Shaping a minibinder for a helix-turn-helix protein

A tryptophan stands out on one helix of this binding site, with leucines, threonines and a few acidic residues as its neighbours. It belongs to the target, a helix-turn-helix protein from Hyphomicrobiales, of which the sequence here may be one domain. The binder has 64 residues, arranged as two helices joined by a loop. Every structure and outcome here is a prediction, with no affinity measurement behind it.

Target sequence: MDIQQRVGQNIKSARTAAGLSQWQLVARIEALAEDTGVDQSYLSGLEAGRRNPTLQTLWLVAQALGVPLTQITDDGAIQAPG

Starting binder: MSEKSDEELAKELLEKYKKEFRELKKTNPEVDLEEFEKAARALVKGQIEARKAAKKKKKKKKKG

This is the structural model for those sequences.
């Protein structure tokens, strides 16, 4: 599993654990910052491993999810399901 | 030399992430350097692994 797929899987796992739809996560990201470039279509591709996000974007996603950034970038050390 | 070595690529990626940290800190001064660096290193590790896998497939395709 490559890094983009792992990052995407970690994001999806954290989002679903928080009980958020992709739209709800996007809304949280938009509340954190302006001009993030993250809409629902982008997030869907990111979770599927089709995007190569900046670390700044991953930081915002982590903040919106309430998890540490390292949980999203780690290769499974922090108990991401699946 | 037309292609970067894995070491050169790793250095470039880390520099790129350091720039991203500096930009992020301008608007979000609470961002934690240690956490950001750990995340950047994990991303670089994974990107180098993916590049190595792609090189093996490209070699196989070129030979086949």
């Amino acid at each position: 599993m490559d890094i983009q797929q792992r990052v995407g899987q970690n994001i999806k796992s954290a989002r679903t654990a928080a009980g958020l739809s992709q739209w709800q996560l996007v809304a949280r990201i938009e509340a954190l910052a302006e001009d993030t470039g993250v809409d629902q279509s982008y997030l869907s591709g990111l979770e599927a491993g089709r995007r190569n996000p900046t670390l700044q974007t991953l930081w915002l996603v982590a903040q919106a999810l309430g998890v540490p950034l390292t949980q999203i970038t780690d290769d499974g050390a922090i108990q991401a399901p699946g | 030399m037309s292609e970067k070595s894995d070491e050169e690529l790793a250095k470039e990626l880390l520099e790129k992430y350091k720039k991203e940290f500096r930009e992020l800190k301008k608007t979000n001064p609470e961002v934690d350097l240690e956490e950001f660096e750990k995340a950047a290193r994990a991303l670089v590790k994974g990107q180098i692994e993916a590049r190595k896998a792609a090189k093996k497939k490209k070699k196989k395709k070129k030979k086949g």

Substitutions are always in the binder. Each mutant is made from the best design so far, the current lead, and compared with it.

What follows from E to D at position 23, F to W at 36, L to M at 43 and A to R at 50? The mutant is predicted to stabilize the complex and becomes the current lead. Binder F36 rests only on target L55, whereas the larger W36 also reaches Q56, W59 and L69. Unlike alanine, R50 reaches target D2, I3 and Q4, forming a salt bridge with D2. M43 keeps target I3, L58 and T73 but leaves L55, and D23 makes no lasting contact. Elsewhere, a hydrogen bond to target N52 appears and a salt bridge to D75 goes. W36 and R50 are plausible contributors, though neither is tested alone.

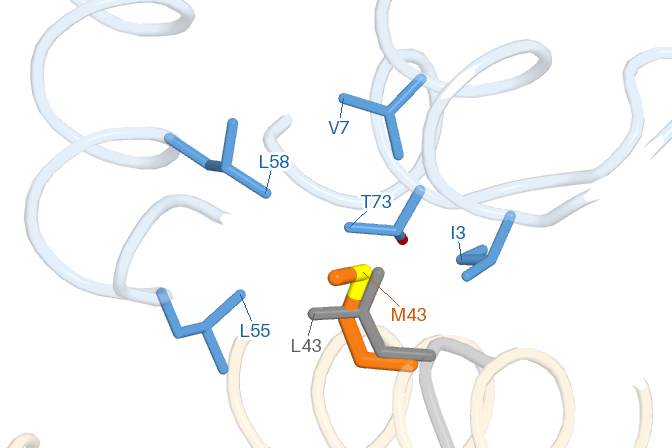
L to M at position 43, with the old side chain gray, the new one orange and target I3, V7, L55, L58 and T73 blue. Only one of the repeated predictions is pictured each time, with dashes for its possible hydrogen bonds; the discussion ignores those that don't recur across predictions.

How does the binder take Y to L at position 17, E to Q at 30, W to F at 36 and A to I at 39? The predicted loss is large, and no reliable binding arrangement emerges. In the current lead, A39 lies against target L69 and T73, where a branched isoleucine may not fit.

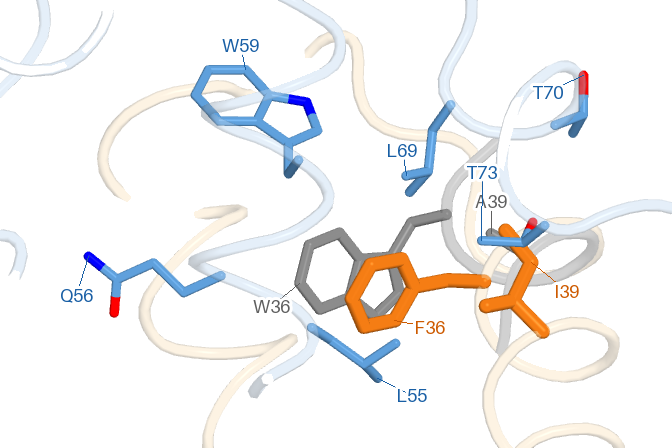
W to F at position 36 and A to I at 39, near target L55, W59, L69 and T73.

What about E to Q at position 20, L to S at 24, E to D at 35 and A to S at 39? These are predicted to destabilize the complex. Binder D35 and S39 add hydrogen bonds around target T70 and T73. However, Q20 loses the glutamate's bonds to the backbone of target L55 and Q56, and S24 gives up the leucine's contact with W59. Those losses may outweigh the new bonds.

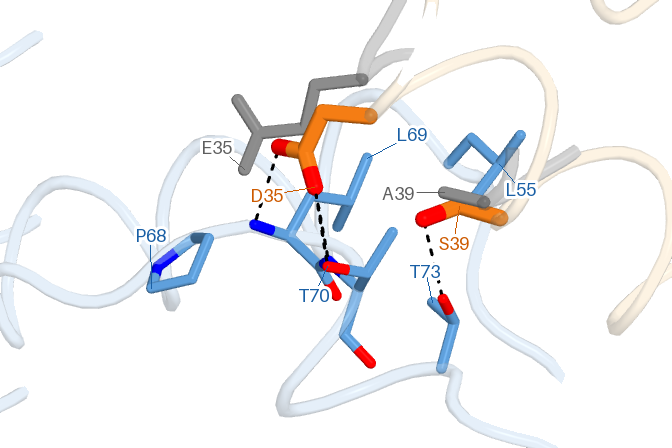
E to D at position 35 and A to S at 39, beside target P68, L69, T70 and T73.

Where do E to R at position 20, A to G at 40, A to P at 42 and R to E at 50 leave the design? They bring a large predicted loss. Binder R20 lets go of the target backbone, and E50 puts a negative charge beside target D2, replacing a salt bridge with likely repulsion. Glycine and proline may also weaken the binder's second helix.

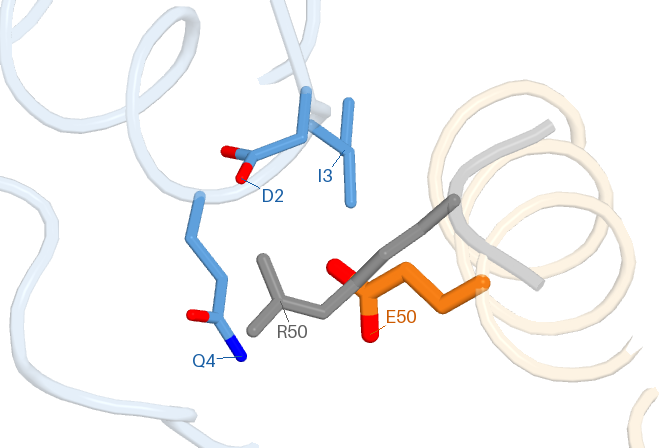
R to E at position 50, with target D2, I3 and Q4.

What comes of N to Y at position 28, E to Q at 35, A to F at 39 and G to L at 46? They are predicted to destabilize the complex severely, leaving the binder's placement uncertain. Binder A39 faces target L69 and T73, and G46 grazes I3 and R6, so crowding at either spot is a reasonable suspicion.

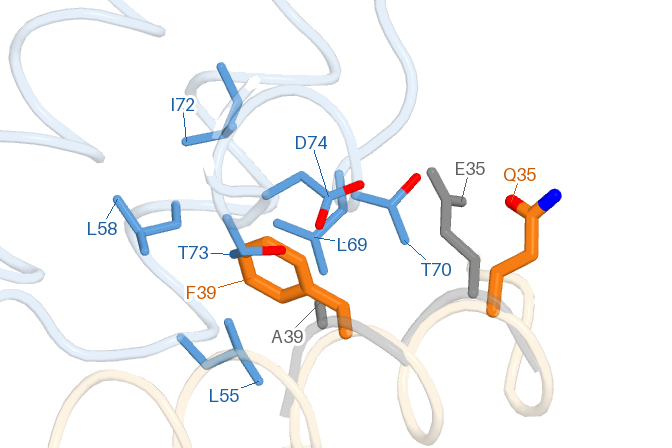
A to F at position 39 and E to Q at 35, overlaid on the current lead's pose near target L69, T70 and T73.

How do Y to F at position 17, E to R at 20, W to Y at 36 and K to S at 38 fare? The result is a large predicted loss, with no trustworthy pose to inspect. Three of the replaced residues meet target L55, so this mutant may disturb both the packing around that leucine and the hydrogen bond to its backbone.

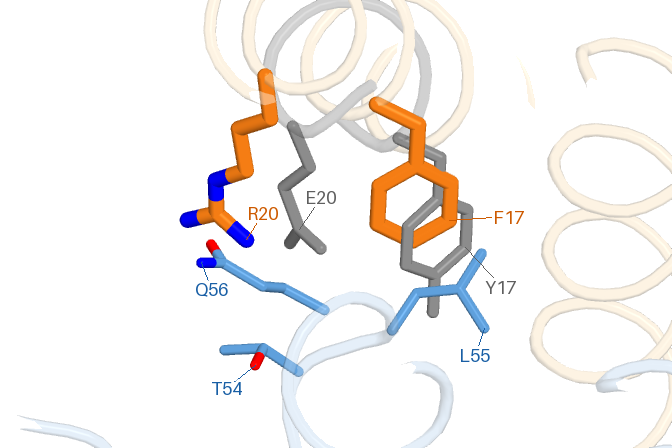
E to R at position 20 and Y to F at 17, overlaid on the current lead's pose by target T54, L55 and Q56.

What happens with L to K at position 24 and E to P at 30? The pair is predicted to destabilize the complex. Binder K24 still meets target Q56 but loses W59, whose broad ring probably suits a nonpolar leucine better. Position 30 only brushes the target before and after, although proline could alter the loop.

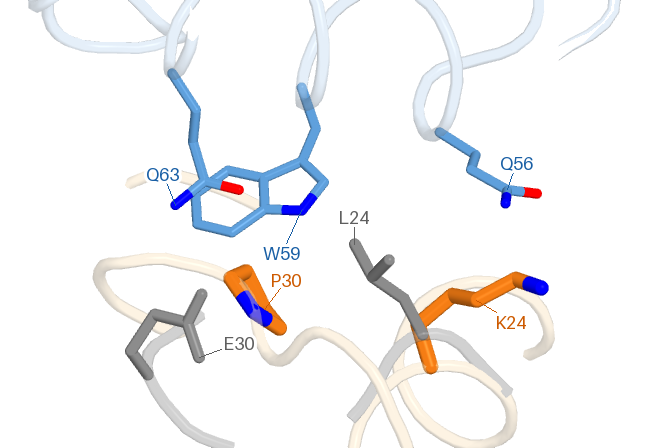
L to K at position 24 and E to P at 30, near target Q56, W59 and Q63.

What is the effect of R to K at position 22, E to D at 30, W to F at 36 and G to A at 46? It is a predicted loss. Binder F36 retains target L55 and L69 but misses Q56 and W59, suggesting that tryptophan's extra reach matters. A46 gains contact with target I3, yet the neighbouring binder Q47 loses its hydrogen bond to N52. K22 and D30 make no lasting contact.

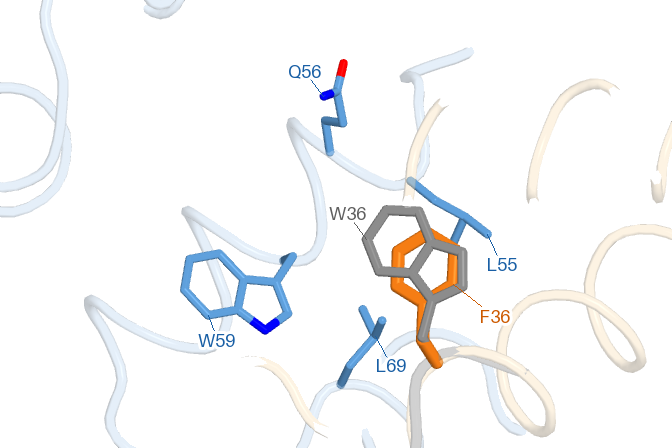
W to F at position 36, among target L55, Q56, W59 and L69.

And Y to K at position 17, V to A at 31, A to N at 39 and Q to K at 47? This mutant is predicted to destabilize the complex greatly, and its contacts cannot be read reliably. The original residues meet target L55, W59, the L69 and T73 pair, and N52, respectively, so the damage could arise in several places.

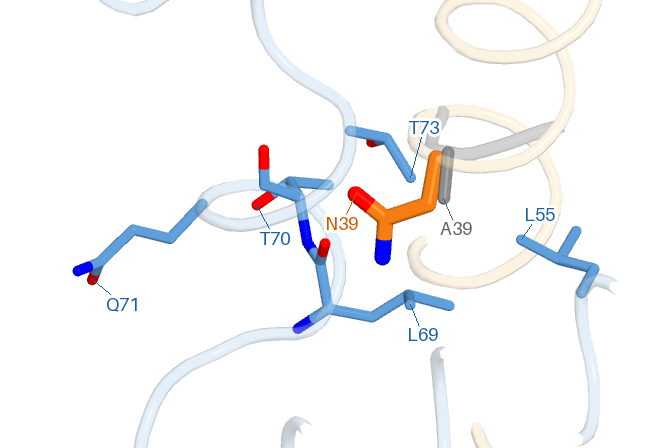
A to N at position 39, overlaid on the current lead's pose near target L69, T70 and T73.

How does the complex respond to E to Q at position 20, E to N at 35, A to I at 39 and Q to M at 47? A large predicted loss follows, without a dependable pose. In the current lead, both glutamates bond to the target backbone near the starts of helices, where negative charge is generally welcome. Neutralizing them while enlarging position 39 may be costly.

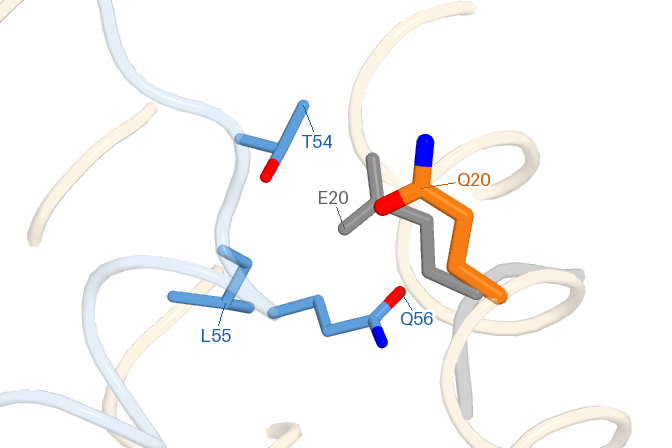
E to Q at position 20, overlaid on the current lead's pose beside target T54, L55 and Q56.

What do E to V at position 35, A to L at 39, A to Q at 40 and G to S at 46 bring? The predicted loss is again large, and the binding geometry is unresolved. Valine's side chain cannot replace the glutamate's hydrogen bond to target L69, and three small residues grow where space may be scarce.

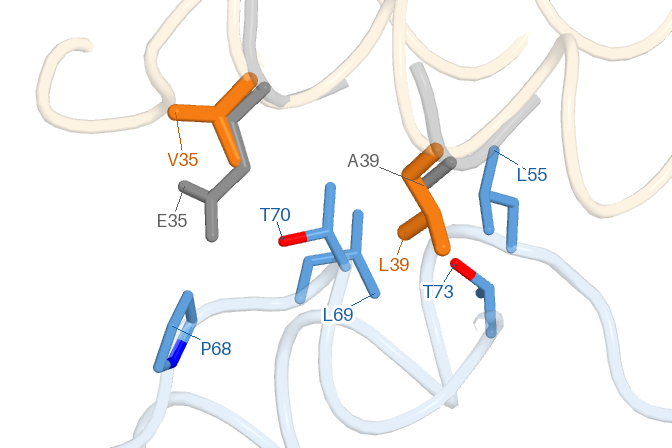
A to L at position 39 and E to V at 35, overlaid on the current lead's pose by target P68, L69 and T73.

What about N to Q at position 28, E to Q at 30, A to S at 42 and Q to Y at 47? These are predicted to stabilize the complex, and all are carried forward. Binder Y47 keeps the hydrogen bond to target N52, adds one to Q4 and rests against I3, a plausible fit for a ring bearing a hydroxyl. Q28 stays on target W59 and adds a bond to the L32 backbone, Q30 settles against W59, and S42 remains on T73. No single substitution can claim the gain.

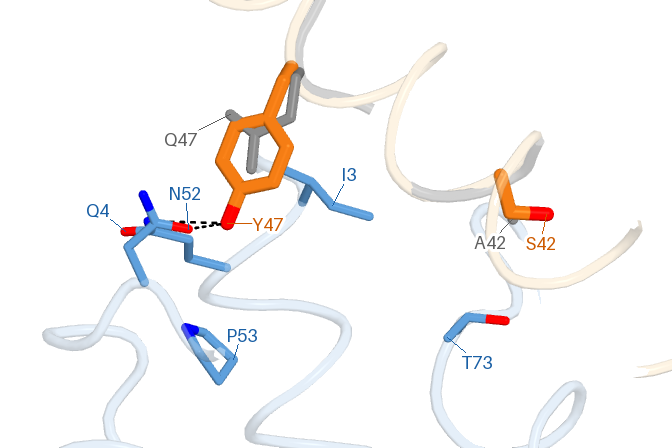
Q to Y at position 47 and A to S at 42, with target I3, Q4, N52 and T73.

How do Q to F at position 30 and A to Y at 39 turn out? They are predicted to destabilize the complex sharply, and no convincing pose remains. Phenylalanine might suit target W59, so suspicion falls more on tyrosine in the seemingly tight space by target L69 and T73.

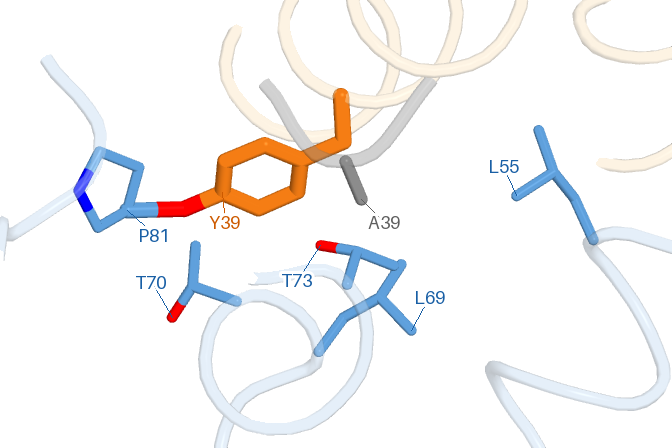
A to Y at position 39, near target L55, L69, T70 and T73.

What follows from M to S at position 1 and K to A at 38? There is a predicted gain, making this the current lead. Position 1 has no lasting target contact, and position 38 only grazes target T70 either way. The contacts do not explain the result.

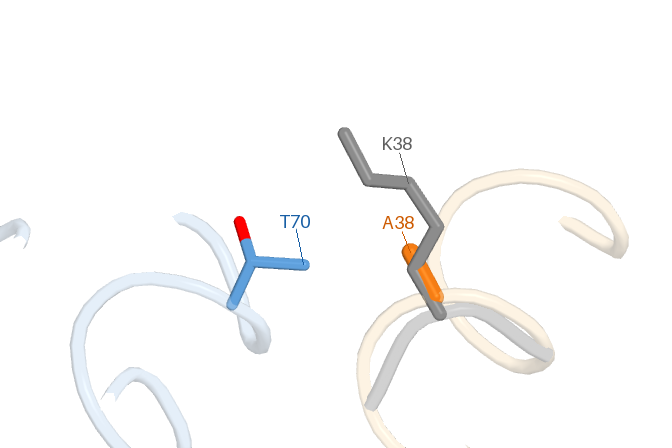
K to A at position 38, beside target T70.

Where do Y to Q at position 47 and R to Q at 50 take the design? The answer is a predicted loss. Binder Q47 still touches target I3 but lacks the tyrosine's hydrogen bonds to Q4 and N52. Q50 trades the salt bridge with target D2 for a bond to the I3 backbone, apparently too little compensation.

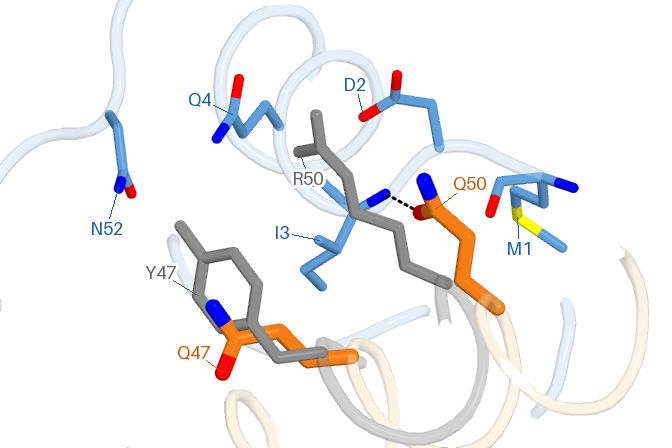
R to Q at position 50 and Y to Q at 47, with target D2, I3, Q4 and N52.

What happens with S to P at position 2, L to R at 14 and G to Q at 64? The mutant is predicted to stabilize the complex and takes over as the current lead. None of these positions steadily touches the target. Elsewhere, binder R50 gains contact with target I3, and binder E49 no longer sits near the like-charged target D75, so the benefit may be indirect.

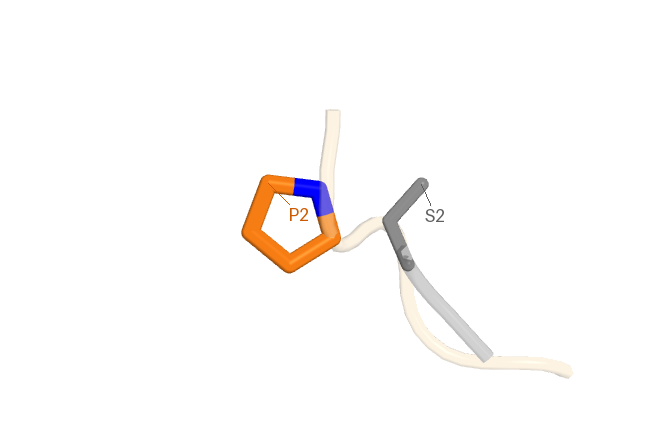
S to P at position 2, with no target residue close enough to draw.

What comes of I to V at position 48, K to R at 52, K to A at 61 and K to N at 63? Predicted stability is essentially unchanged, and the current lead stays. All four lie on the binder's second helix and make no lasting target contact before or after.

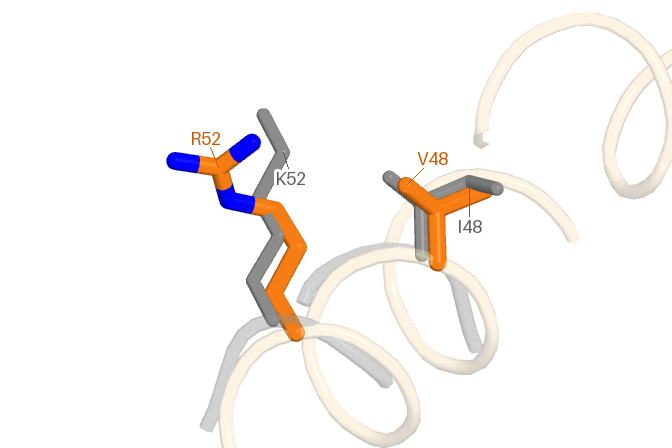
I to V at position 48 and K to R at 52, with no target residue near enough to show.

How does the binder take D to Q at position 23, Q to Y at 30, M to W at 43 and G to Y at 46? It suffers a large predicted loss. Binder W43 gains target P53 but leaves T73, Y46 presses on I3, Y30 stays on W59, and Q23 makes no lasting contact. Farther away, binder E20 loses target T54 and L55, including a backbone hydrogen bond, suggesting that the added bulk shifts the binder.

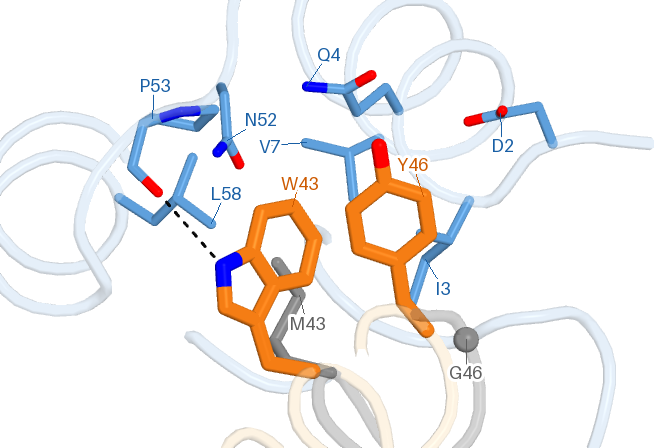
M to W at position 43 and G to Y at 46, among target I3, V7, P53 and L58.

The best design overall is the lead that acquires P2, R14 and Q64 on top of the earlier retained substitutions. It shows a large predicted gain over the start, with a confidently modelled interface.

Final binder: SPEKSDEELAKELREKYKKEFRDLKKTQPQVDLEEWEAAARSMVKGYIERRKAAKKKKKKKKKQ

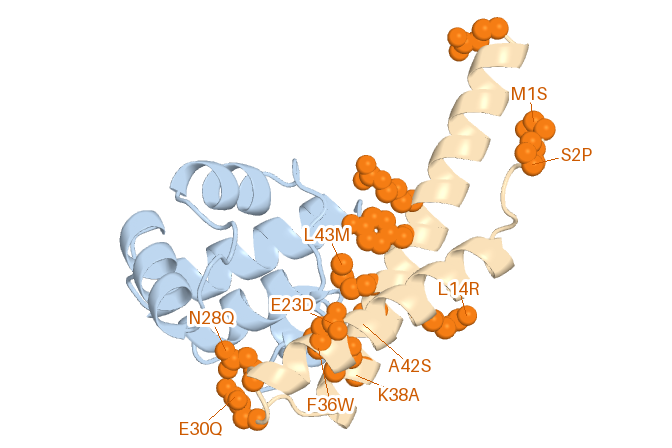
The final complex, with the target pale blue, the binder pale orange and side chains that differ from the start as orange spheres.

The predictions favor a binder that covers the target's nonpolar surface: tyrosine at 17 on L55, tryptophan at 36 spanning L55 to W59, and flexible methionine at 43 among I3, V7, L58 and T73. Binder L24, Q28, Q30 and V31 gather around target W59. For polar anchors, they favor glutamates at 20 and 35 for the target backbone at L55, Q56 and L69, serine at 42 for D74, tyrosine at 47 for Q4 and N52, and arginine at 50 for D2.

They also favor keeping alanine at 39 and glycine at 46. Bulk at those positions, a smaller ring at 36, negative charge at 50 and removal of the anchoring glutamates all accompany predicted losses and are best avoided, though each is seen only alongside other substitutions.